Client: The target is a sulfurtransferase from Oceanospirillaceae: MAKHDKTMTKAITLEVDNDGFLLNHFNWNEDIAQQLAENEGIDLTQNHWQLIHLIRQFYQEFDISPAMRPLTKYIKLHLGPEQASSIYLMQLFPQSPAKYLAKIAGLPRPENCL
The starting design is an antibody Fv: VH: QVQLQESGPGLVKPSETLSLTCTVSGFSLNYSTLHWVRQAPGKGLEWLGVIRPGGSTYYNTPFTSRLTISVDTSKNQFSLKLSSVTAADTAVYYCARGEPGYFRHWGQGTLVTVSS VL: EIVLTQSPDFQSVTPKEKVTITCRASQSVKSDLHWYQQKPDQSPKLLIKHASTLLSGIPSRFSGSGSGTDFTLTINSLEAEDAATYYCQQTYDYPFTFGQGTKLEIK

Co-folded model of the target and the binder:
């Protein structure tokens, strides 16, 4: 009888919109984040998690998902200028860092990302 | 509950190194910036510098050659060292948590006197 | 470096009156300006974040306004316990800076 069977994590049914954004943003947890990232083909590392928790902190503070400019400013102040560079962010979240970071963090679509 | 508390010697001789420690609890060092601010007697607040979760630092311009801020996550502590002190470094020293910019949580402050 | 200049440096004010303190930044800080109250022998206390957002537990007689370079802290019916020194702080960019402070006394 397995008491700590981590391989028995059940698939989580994700209720997402047509672009993959979580419909109920308040039911997020890290297991949901893993599933959202897998759906986008992103393998989460500690560097990803650091940004995921930071953008959720932003959302708690401002009640809005940040667009790219507020996002990079927040990252620069909190983590430093190297982590705020477009090169660094594109390596972690290809194409549109503000969009995919908000999506994986279970947050609403950022403004200016239709 | 977020708490910060400064500790260290209250008296430092000129030309020596001022060394302070801030012990923290109630928040994750992985997601917070940690700052030092000082206030000379009867004067205003002066921001000294920051250490970020990844260990990178930024020091205010007058202190770039003398200031070191470091963190020991295993002890929930971060530290300030200010070398080559003079009487102008006499101040109350505060540690504070950045969220990430403004400071809602401050230590009580500790007075350091630099005296010959 | 972004310099914050407060006005006035000192003001003695009658209770129940309105007090206005200004903070001018040498370049735009957008809305990343915050106000602190400091009483003697105490740590600074955050009153207002992001120019105008009042912190929970701070009396509603305190308000903040402004953006860019010009900011105002208003106390709309001064109470005796409001005697303190007030500081603005910008967090738009490093190094973070404080204004020089405004000391309020109550007549």
């Amino acid at each position: 009888m397995a008491k700590h069977d981590k391989t028995m994590t059940k698939a989580i049914t994700l209720e997402v919109d047509n672009d993959g954004f979580l419909l109920n943003h308040f039911n997020w947890n890290e297991d949901i984040a893993q599933q959202l990232a897998e759906n986008e083909g992103i393998d989460l590392t500690q560097n990803h998690w650091q940004l995921i928790h930071l953008i959720r902190q932003f959302y708690q503070e401002f009640d809005i998902s940040p667009a790219m400019r507020p996002l990079t400013k927040y990252i620069k102040l909190h983590l430093g200028p190297e982590q705020a560079s477009s090169i660094y962010l594109m390596q972690l979240f290809p194409q549109s860092p503000a969009k995919y970071l908000a999506k994986i963090a279970g947050l609403p679509r950022p403004e200016n990302c239709l | 509950q977020v708490q910060l508390q400064e500790s260290g010697p209250g008296l430092v001789k000129p030309s020596e190194t001022l060394s302070l420690t801030c012990t923290v609890s109630g928040f994750s060092l992985n997601y917070s910036t940690l700052h030092w601010v000082r206030q000379a007697p009867g004067k205003g607040l002066e921001w000294l510098g920051v250490i970020r979760p990844g260990g990178s630092t930024y020091y205010n311009t007058p202190f770039t050659s003398r200031l070191t801020i470091s963190v020991d996550t295993s002890k929930n502590q971060f530290s300030l060292k200010l070398s080559s002190v003079t009487a102008a470094d006499t101040a109350v020293y505060y540690c504070a948590r950045g969220e990430p910019g403004y400071f809602r949580h401050w230590g009580q402050g500790t007075l350091v006197t630099v005296s010959s | 470096e972004i310099v914050l200049t407060q006005s006035p440096d000192f003001q003695s004010v009658t209770p129940k009156e309105k007090v206005t303190i200004t903070c001018r930044a040498s370049q735009s800080v957008k809305s990343d300006l915050h106000w602190y109250q400091q009483k003697p022998d105490q740590s600074p206390k955050l009153l207002i974040k992001h120019a105008s957002t009042l912190l929970s537990g701070i009396p509603s007689r305190f308000s903040g306004s402004g953006s860019g370079t010009d900011f105002t802290l208003t106390i709309n019916s001064l109470e005796a316990e409001d005697a303190a020194t007030y500081y603005c702080q910008q967090t738009y960019d490093y190094p973070f800076t404080f204004g020089q402070g405004t000391k309020l006394e109550i007549k």
How does it sit?

Consultant: The structures and effects I describe come from computational prediction, so real binding may differ. Numbering runs sequentially along each chain.

The antibody covers a mostly helical patch. Heavy-chain T33, R52, P53 and P100 gather around target H78, and heavy-chain Y31 lies against target H53. Heavy-chain Y102 and light-chain K49 engage target E61. Light-chain H50 meets target F62, light-chain D32 and Y92 hold target K73, and light-chain Y94 rests on target L77.

Client: Compare the heavy-chain S56Y design with the starting one: which binds more tightly?

Consultant: The starting design, by a wide predicted margin. This CDR-H2 serine only grazes target L79 and G80, and with tyrosine the antibody has no reliable placement. The large ring may not fit there.

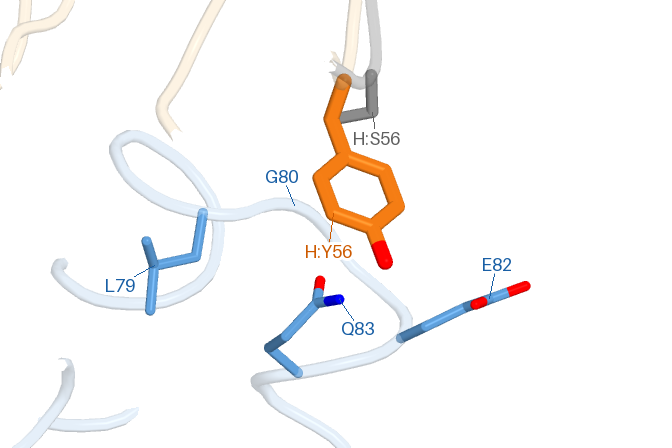
Heavy-chain S56Y is overlaid on the earlier pose near target L79 and G80, with the old side chain gray, the new one orange and target residues blue. These views use one predicted model apiece and draw its polar contacts as dashes; the text follows the consensus of the predictions, so the two can differ.

Client: Is binding better after heavy-chain E99A, or not?

Consultant: It's predicted to be far worse. The CDR-H3 glutamate just brushes target Q57, yet alanine leaves the docking uncertain. So faint a contact doesn't explain the loss.

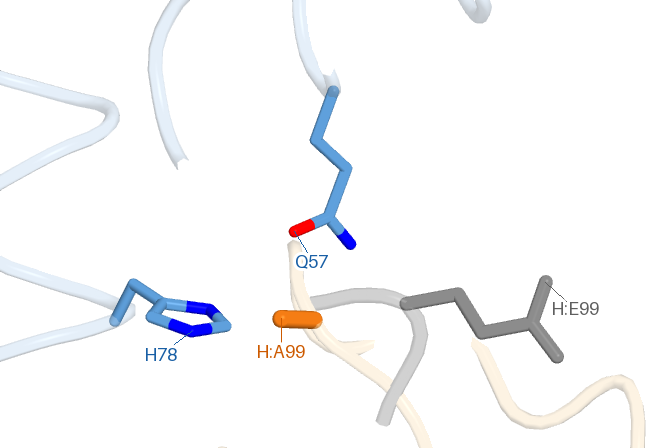
Heavy-chain E99A is overlaid on the earlier pose beside target Q57 and H78.

Client: Say what heavy-chain P100H does to the interaction.

Consultant: It is expected to loosen it greatly. The proline, in CDR-H3, lies against target Y74 and H78, while histidine yields no dependable complex. A larger, polar ring on a freer backbone may spoil that fit.

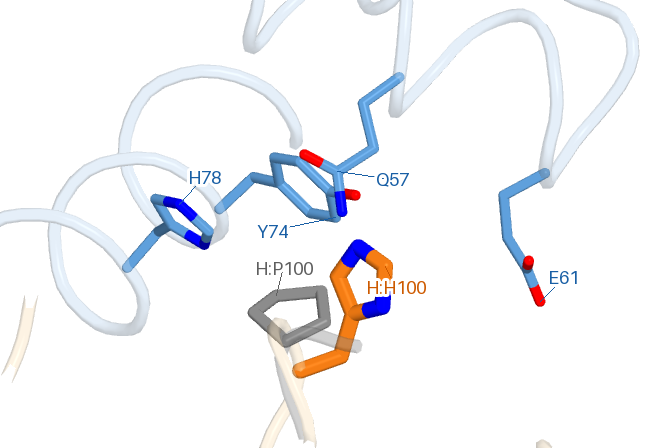
Heavy-chain P100H is overlaid on the earlier pose among target Q57, E61, Y74 and H78.

Client: Is heavy-chain P100I something I'd regret ordering?

Consultant: Probably; predicted binding gets much worse. Isoleucine is nonpolar like proline, but the packing on target Y74 and H78 gives way to an uncertain arrangement. Both mutations here suggest that proline's compact shape or backbone constraint matters.

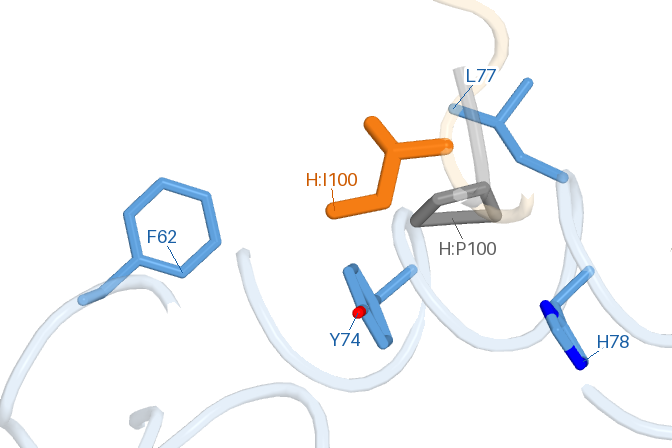
Heavy-chain P100I is overlaid on the earlier pose among target F62, Y74, L77 and H78.

Client: Does heavy-chain G101P impair binding?

Consultant: No, it greatly improves predicted binding, and this design becomes the incumbent. Glycine has no lasting target contact, whereas proline settles against target Y74 and L77. Heavy-chain E99 gains a hydrogen bond to target Q57 and packing on Q57 and H78. In exchange, heavy-chain P100 leaves target Y74 and H78, and heavy-chain Y31 loses its backbone hydrogen bond to that histidine. Proline plausibly adds nonpolar surface while stiffening CDR-H3.

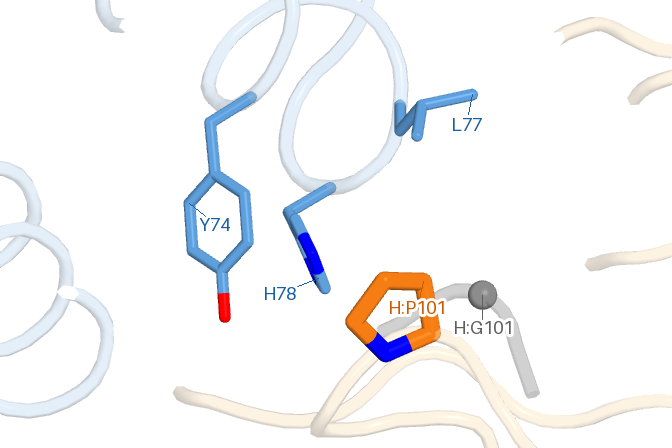
Heavy-chain G101P is shown with target Y74, L77 and H78.

Client: Which binds more tightly, the heavy-chain R52A design or the incumbent?

Consultant: The incumbent, by far, in the prediction. This CDR-H2 arginine hydrogen-bonds to the backbone of target L77 and lies along H78, L79 and G80. Alanine lacks both the reach and the side-chain donor, which may be why no clear binding mode emerges.

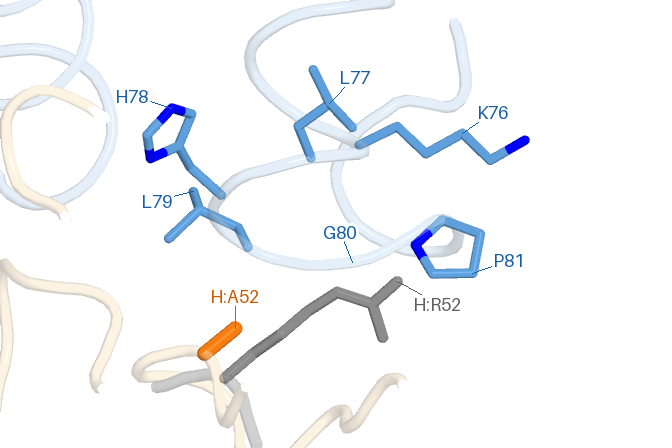
Heavy-chain R52A is shown with the target stretch from K76 to P81.

Client: Is binding better after heavy-chain N30S?

Consultant: No, it's modelled as much worse, with no trustworthy placement. The CDR-H1 asparagine makes a backbone hydrogen bond to target Q50, which serine could in principle keep, so the contacts leave this unexplained.

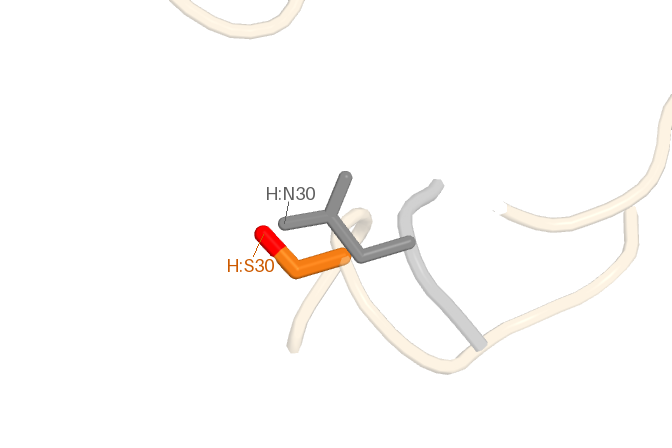
Heavy-chain N30S is shown with no target residue close enough to draw.

Client: What does heavy-chain Y102L do to the interaction?

Consultant: It loosens the predicted interaction. The CDR-H3 tyrosine hydrogen-bonds to target E61 and packs against it, while leucine hardly reaches it. Heavy-chain E99 also loses its hold on target Q57 and H78. Heavy-chain Y31 and P100 gain backbone hydrogen bonds to target Q57 and Y74 respectively, but these apparently don't make up for the ring and hydroxyl.

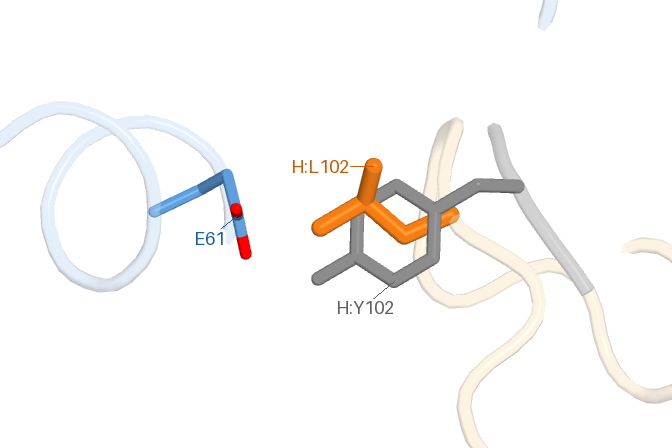
Heavy-chain Y102L is shown with target E61.

Client: Would I regret ordering light-chain H50E?

Consultant: Probably; expected binding falls sharply. The CDR-L2 histidine rests against target F62, and with glutamate the docking is unresolved. A carboxylate is likely a poor partner for that ring, especially with target E61 next door.

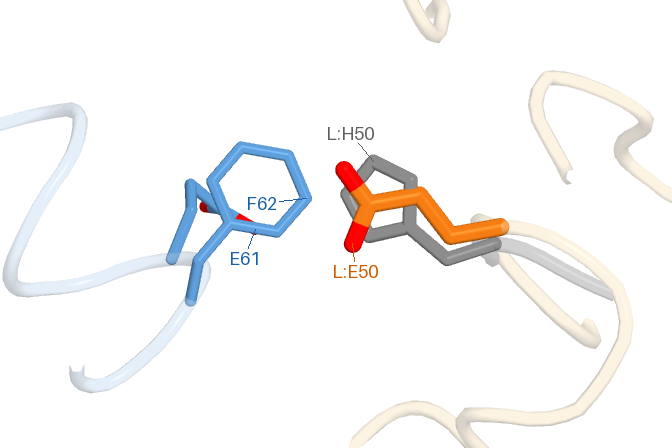
Light-chain H50E is overlaid on the earlier pose beside target E61 and F62.

Client: Does heavy-chain R104D impair binding?

Consultant: Yes, predicted binding is badly impaired. The CDR-H3 arginine skims target E61, and aspartate keeps no consistent contact. Heavy-chain E99 loses its hydrogen bond to target Q57 and its packing on H78, and heavy-chain P101 leaves target Y74, although heavy-chain S56 gains a hydrogen bond to the backbone of target L79. Reversing the charge near an acidic target residue may unsettle the loop.

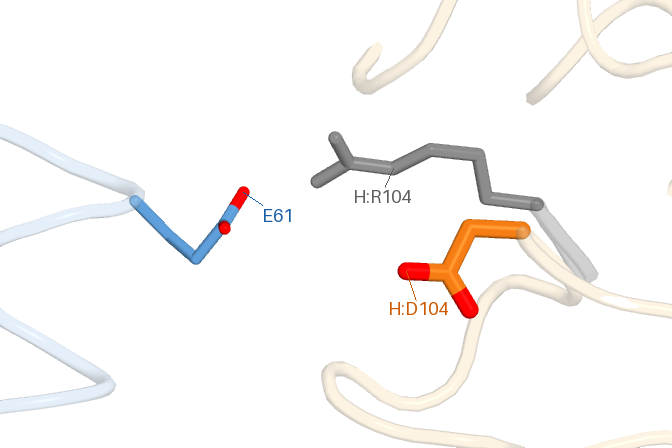
Heavy-chain R104D is shown with target E61.

Client: Compare heavy-chain T33V with the incumbent: which binds more tightly?

Consultant: The incumbent is predicted to, by a lot. This CDR-H1 threonine sits against target H78, and the valine design finds no convincing pose. Valine is about the same size, so the hydroxyl may matter, though no hydrogen bond from it to the target is evident.

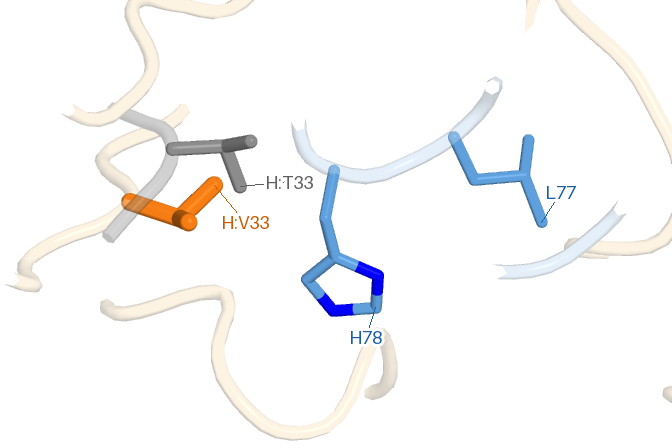
Heavy-chain T33V is shown with target L77 and H78.

Client: Is binding better after light-chain Y94E, or not?

Consultant: It's computed to be far worse. The CDR-L3 tyrosine covers target L77 and hydrogen-bonds to its backbone. With glutamate the complex is poorly defined, perhaps because a charge replaces aromatic surface beside a leucine.

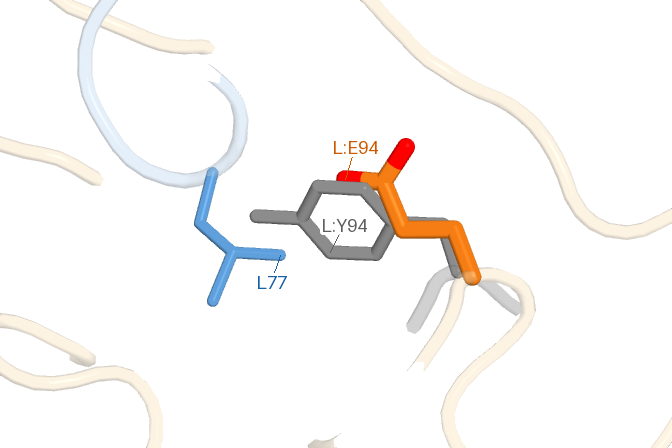
Light-chain Y94E is overlaid on the earlier pose beside target L77.

Client: Say what heavy-chain T33S does to the interaction.

Consultant: It greatly loosens the modelled interaction, leaving no reliable placement. Serine keeps the hydroxyl but drops the methyl group that may help threonine pack on target H78. Taken with valine, this suggests the position needs both.

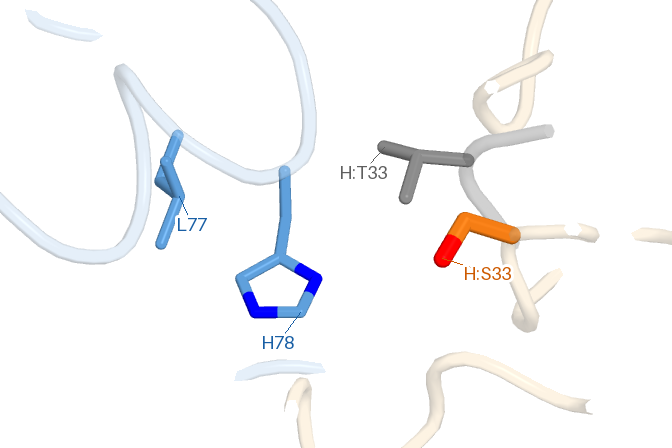
Heavy-chain T33S is shown with target L77 and H78.

Client: Is light-chain K30E something I'd regret ordering?

Consultant: No, it improves predicted binding and joins heavy-chain G101P in the incumbent. Neither residue at this CDR-L1 position holds a steady target contact in this comparison, while heavy-chain E99 switches its hydrogen bond from target Q57 to Y74. Direct contacts don't explain the gain, but a negative charge may better suit the surroundings of target K73.

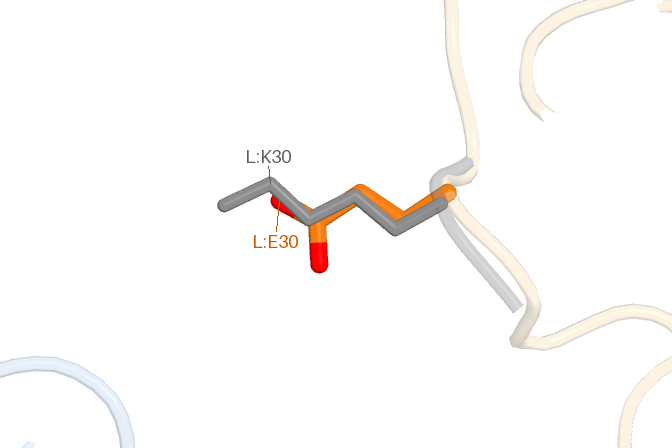
Light-chain K30E is shown with no target residue close enough to draw.

Client: Does light-chain Y92T impair binding?

Consultant: No, predicted binding improves, and the incumbent takes on this mutation too. The CDR-L3 tyrosine by now only leans on target K73, whereas threonine hydrogen-bonds to it. Heavy-chain P101 also picks up packing on target L77 again. A small polar side chain seems a better partner for that lysine.

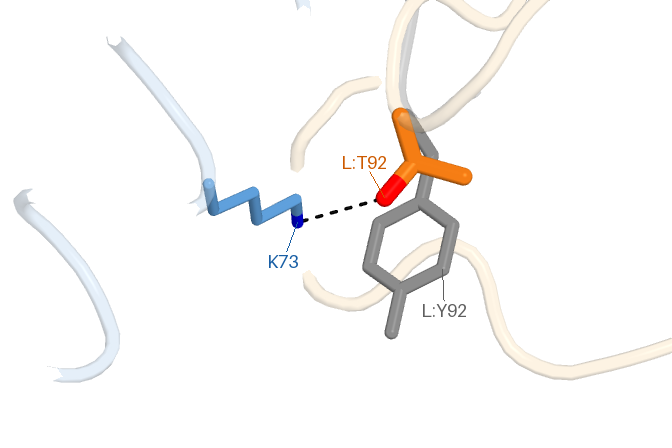
Light-chain Y92T is shown with target K73.

Client: Which binds more tightly, the heavy-chain R52W design or the incumbent?

Consultant: The incumbent is expected to. Tryptophan keeps arginine's hydrogen bond to the backbone of target L77 and its packing from H78 to G80, and extends to P81. Light-chain D93 gains a salt bridge with target K76, and light-chain F96 meets target L77. However, heavy-chain Y31 loses its backbone hydrogen bond to target Q57, and heavy-chain E99 and P101 lose their respective hydrogen bond and packing with target Y74. The bulky ring may shift the antibody away from more valuable contacts.

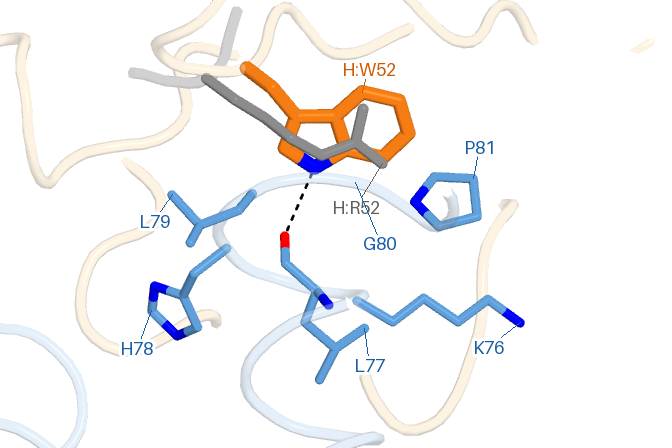
Heavy-chain R52W is shown with the target stretch from K76 to P81.

Client: Which design comes out best overall?

Consultant: The one carrying heavy-chain G101P with light-chain K30E and Y92T: VH: QVQLQESGPGLVKPSETLSLTCTVSGFSLNYSTLHWVRQAPGKGLEWLGVIRPGGSTYYNTPFTSRLTISVDTSKNQFSLKLSSVTAADTAVYYCARGEPPYFRHWGQGTLVTVSS VL: EIVLTQSPDFQSVTPKEKVTITCRASQSVESDLHWYQQKPDQSPKLLIKHASTLLSGIPSRFSGSGSGTDFTLTINSLEAEDAATYYCQQTTDYPFTFGQGTKLEIK
It is predicted to bind far better than the start, with a confidently modelled interface.

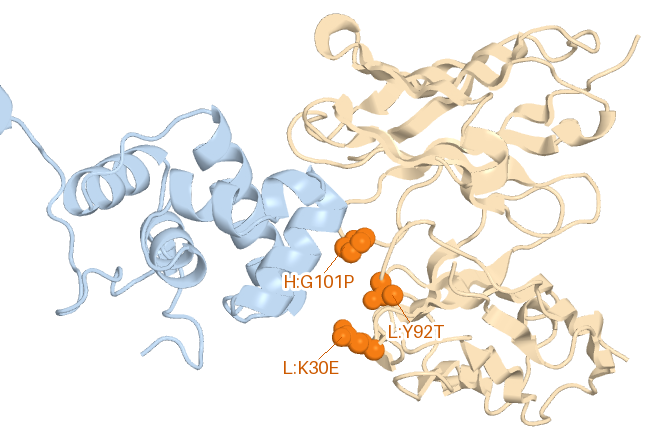
The whole final complex is shown with the target pale blue, the binder pale orange and the side chains that differ from the start as orange spheres.

Client: What does this target want from a binder?

Consultant: The predictions favor a close fit around target Y74, L77 and H78. That means proline at heavy-chain 101, threonine at heavy-chain 33 and a hydrogen-bonding glutamate at heavy-chain 99. Heavy-chain R52 and light-chain Y94 add long side chains that both pack and hydrogen-bond to the target backbone.

They also favor complementary partners for the flanking charges. In the best design, target K73 takes salt bridges from light-chain E30 and D32 and a hydrogen bond from light-chain T92. Target E61 takes a salt bridge from light-chain K49, packing from heavy-chain P100, and hydrogen bonds from heavy-chain Y102 and light-chain H50, whose ring also covers target F62.

They argue against acids at heavy-chain 104 or light-chain 50 and 94, and against extra bulk at heavy-chain 52, 56 or 100. Heavy-chain N30 and T33 are best kept, since even conservative mutations there carry a large predicted cost.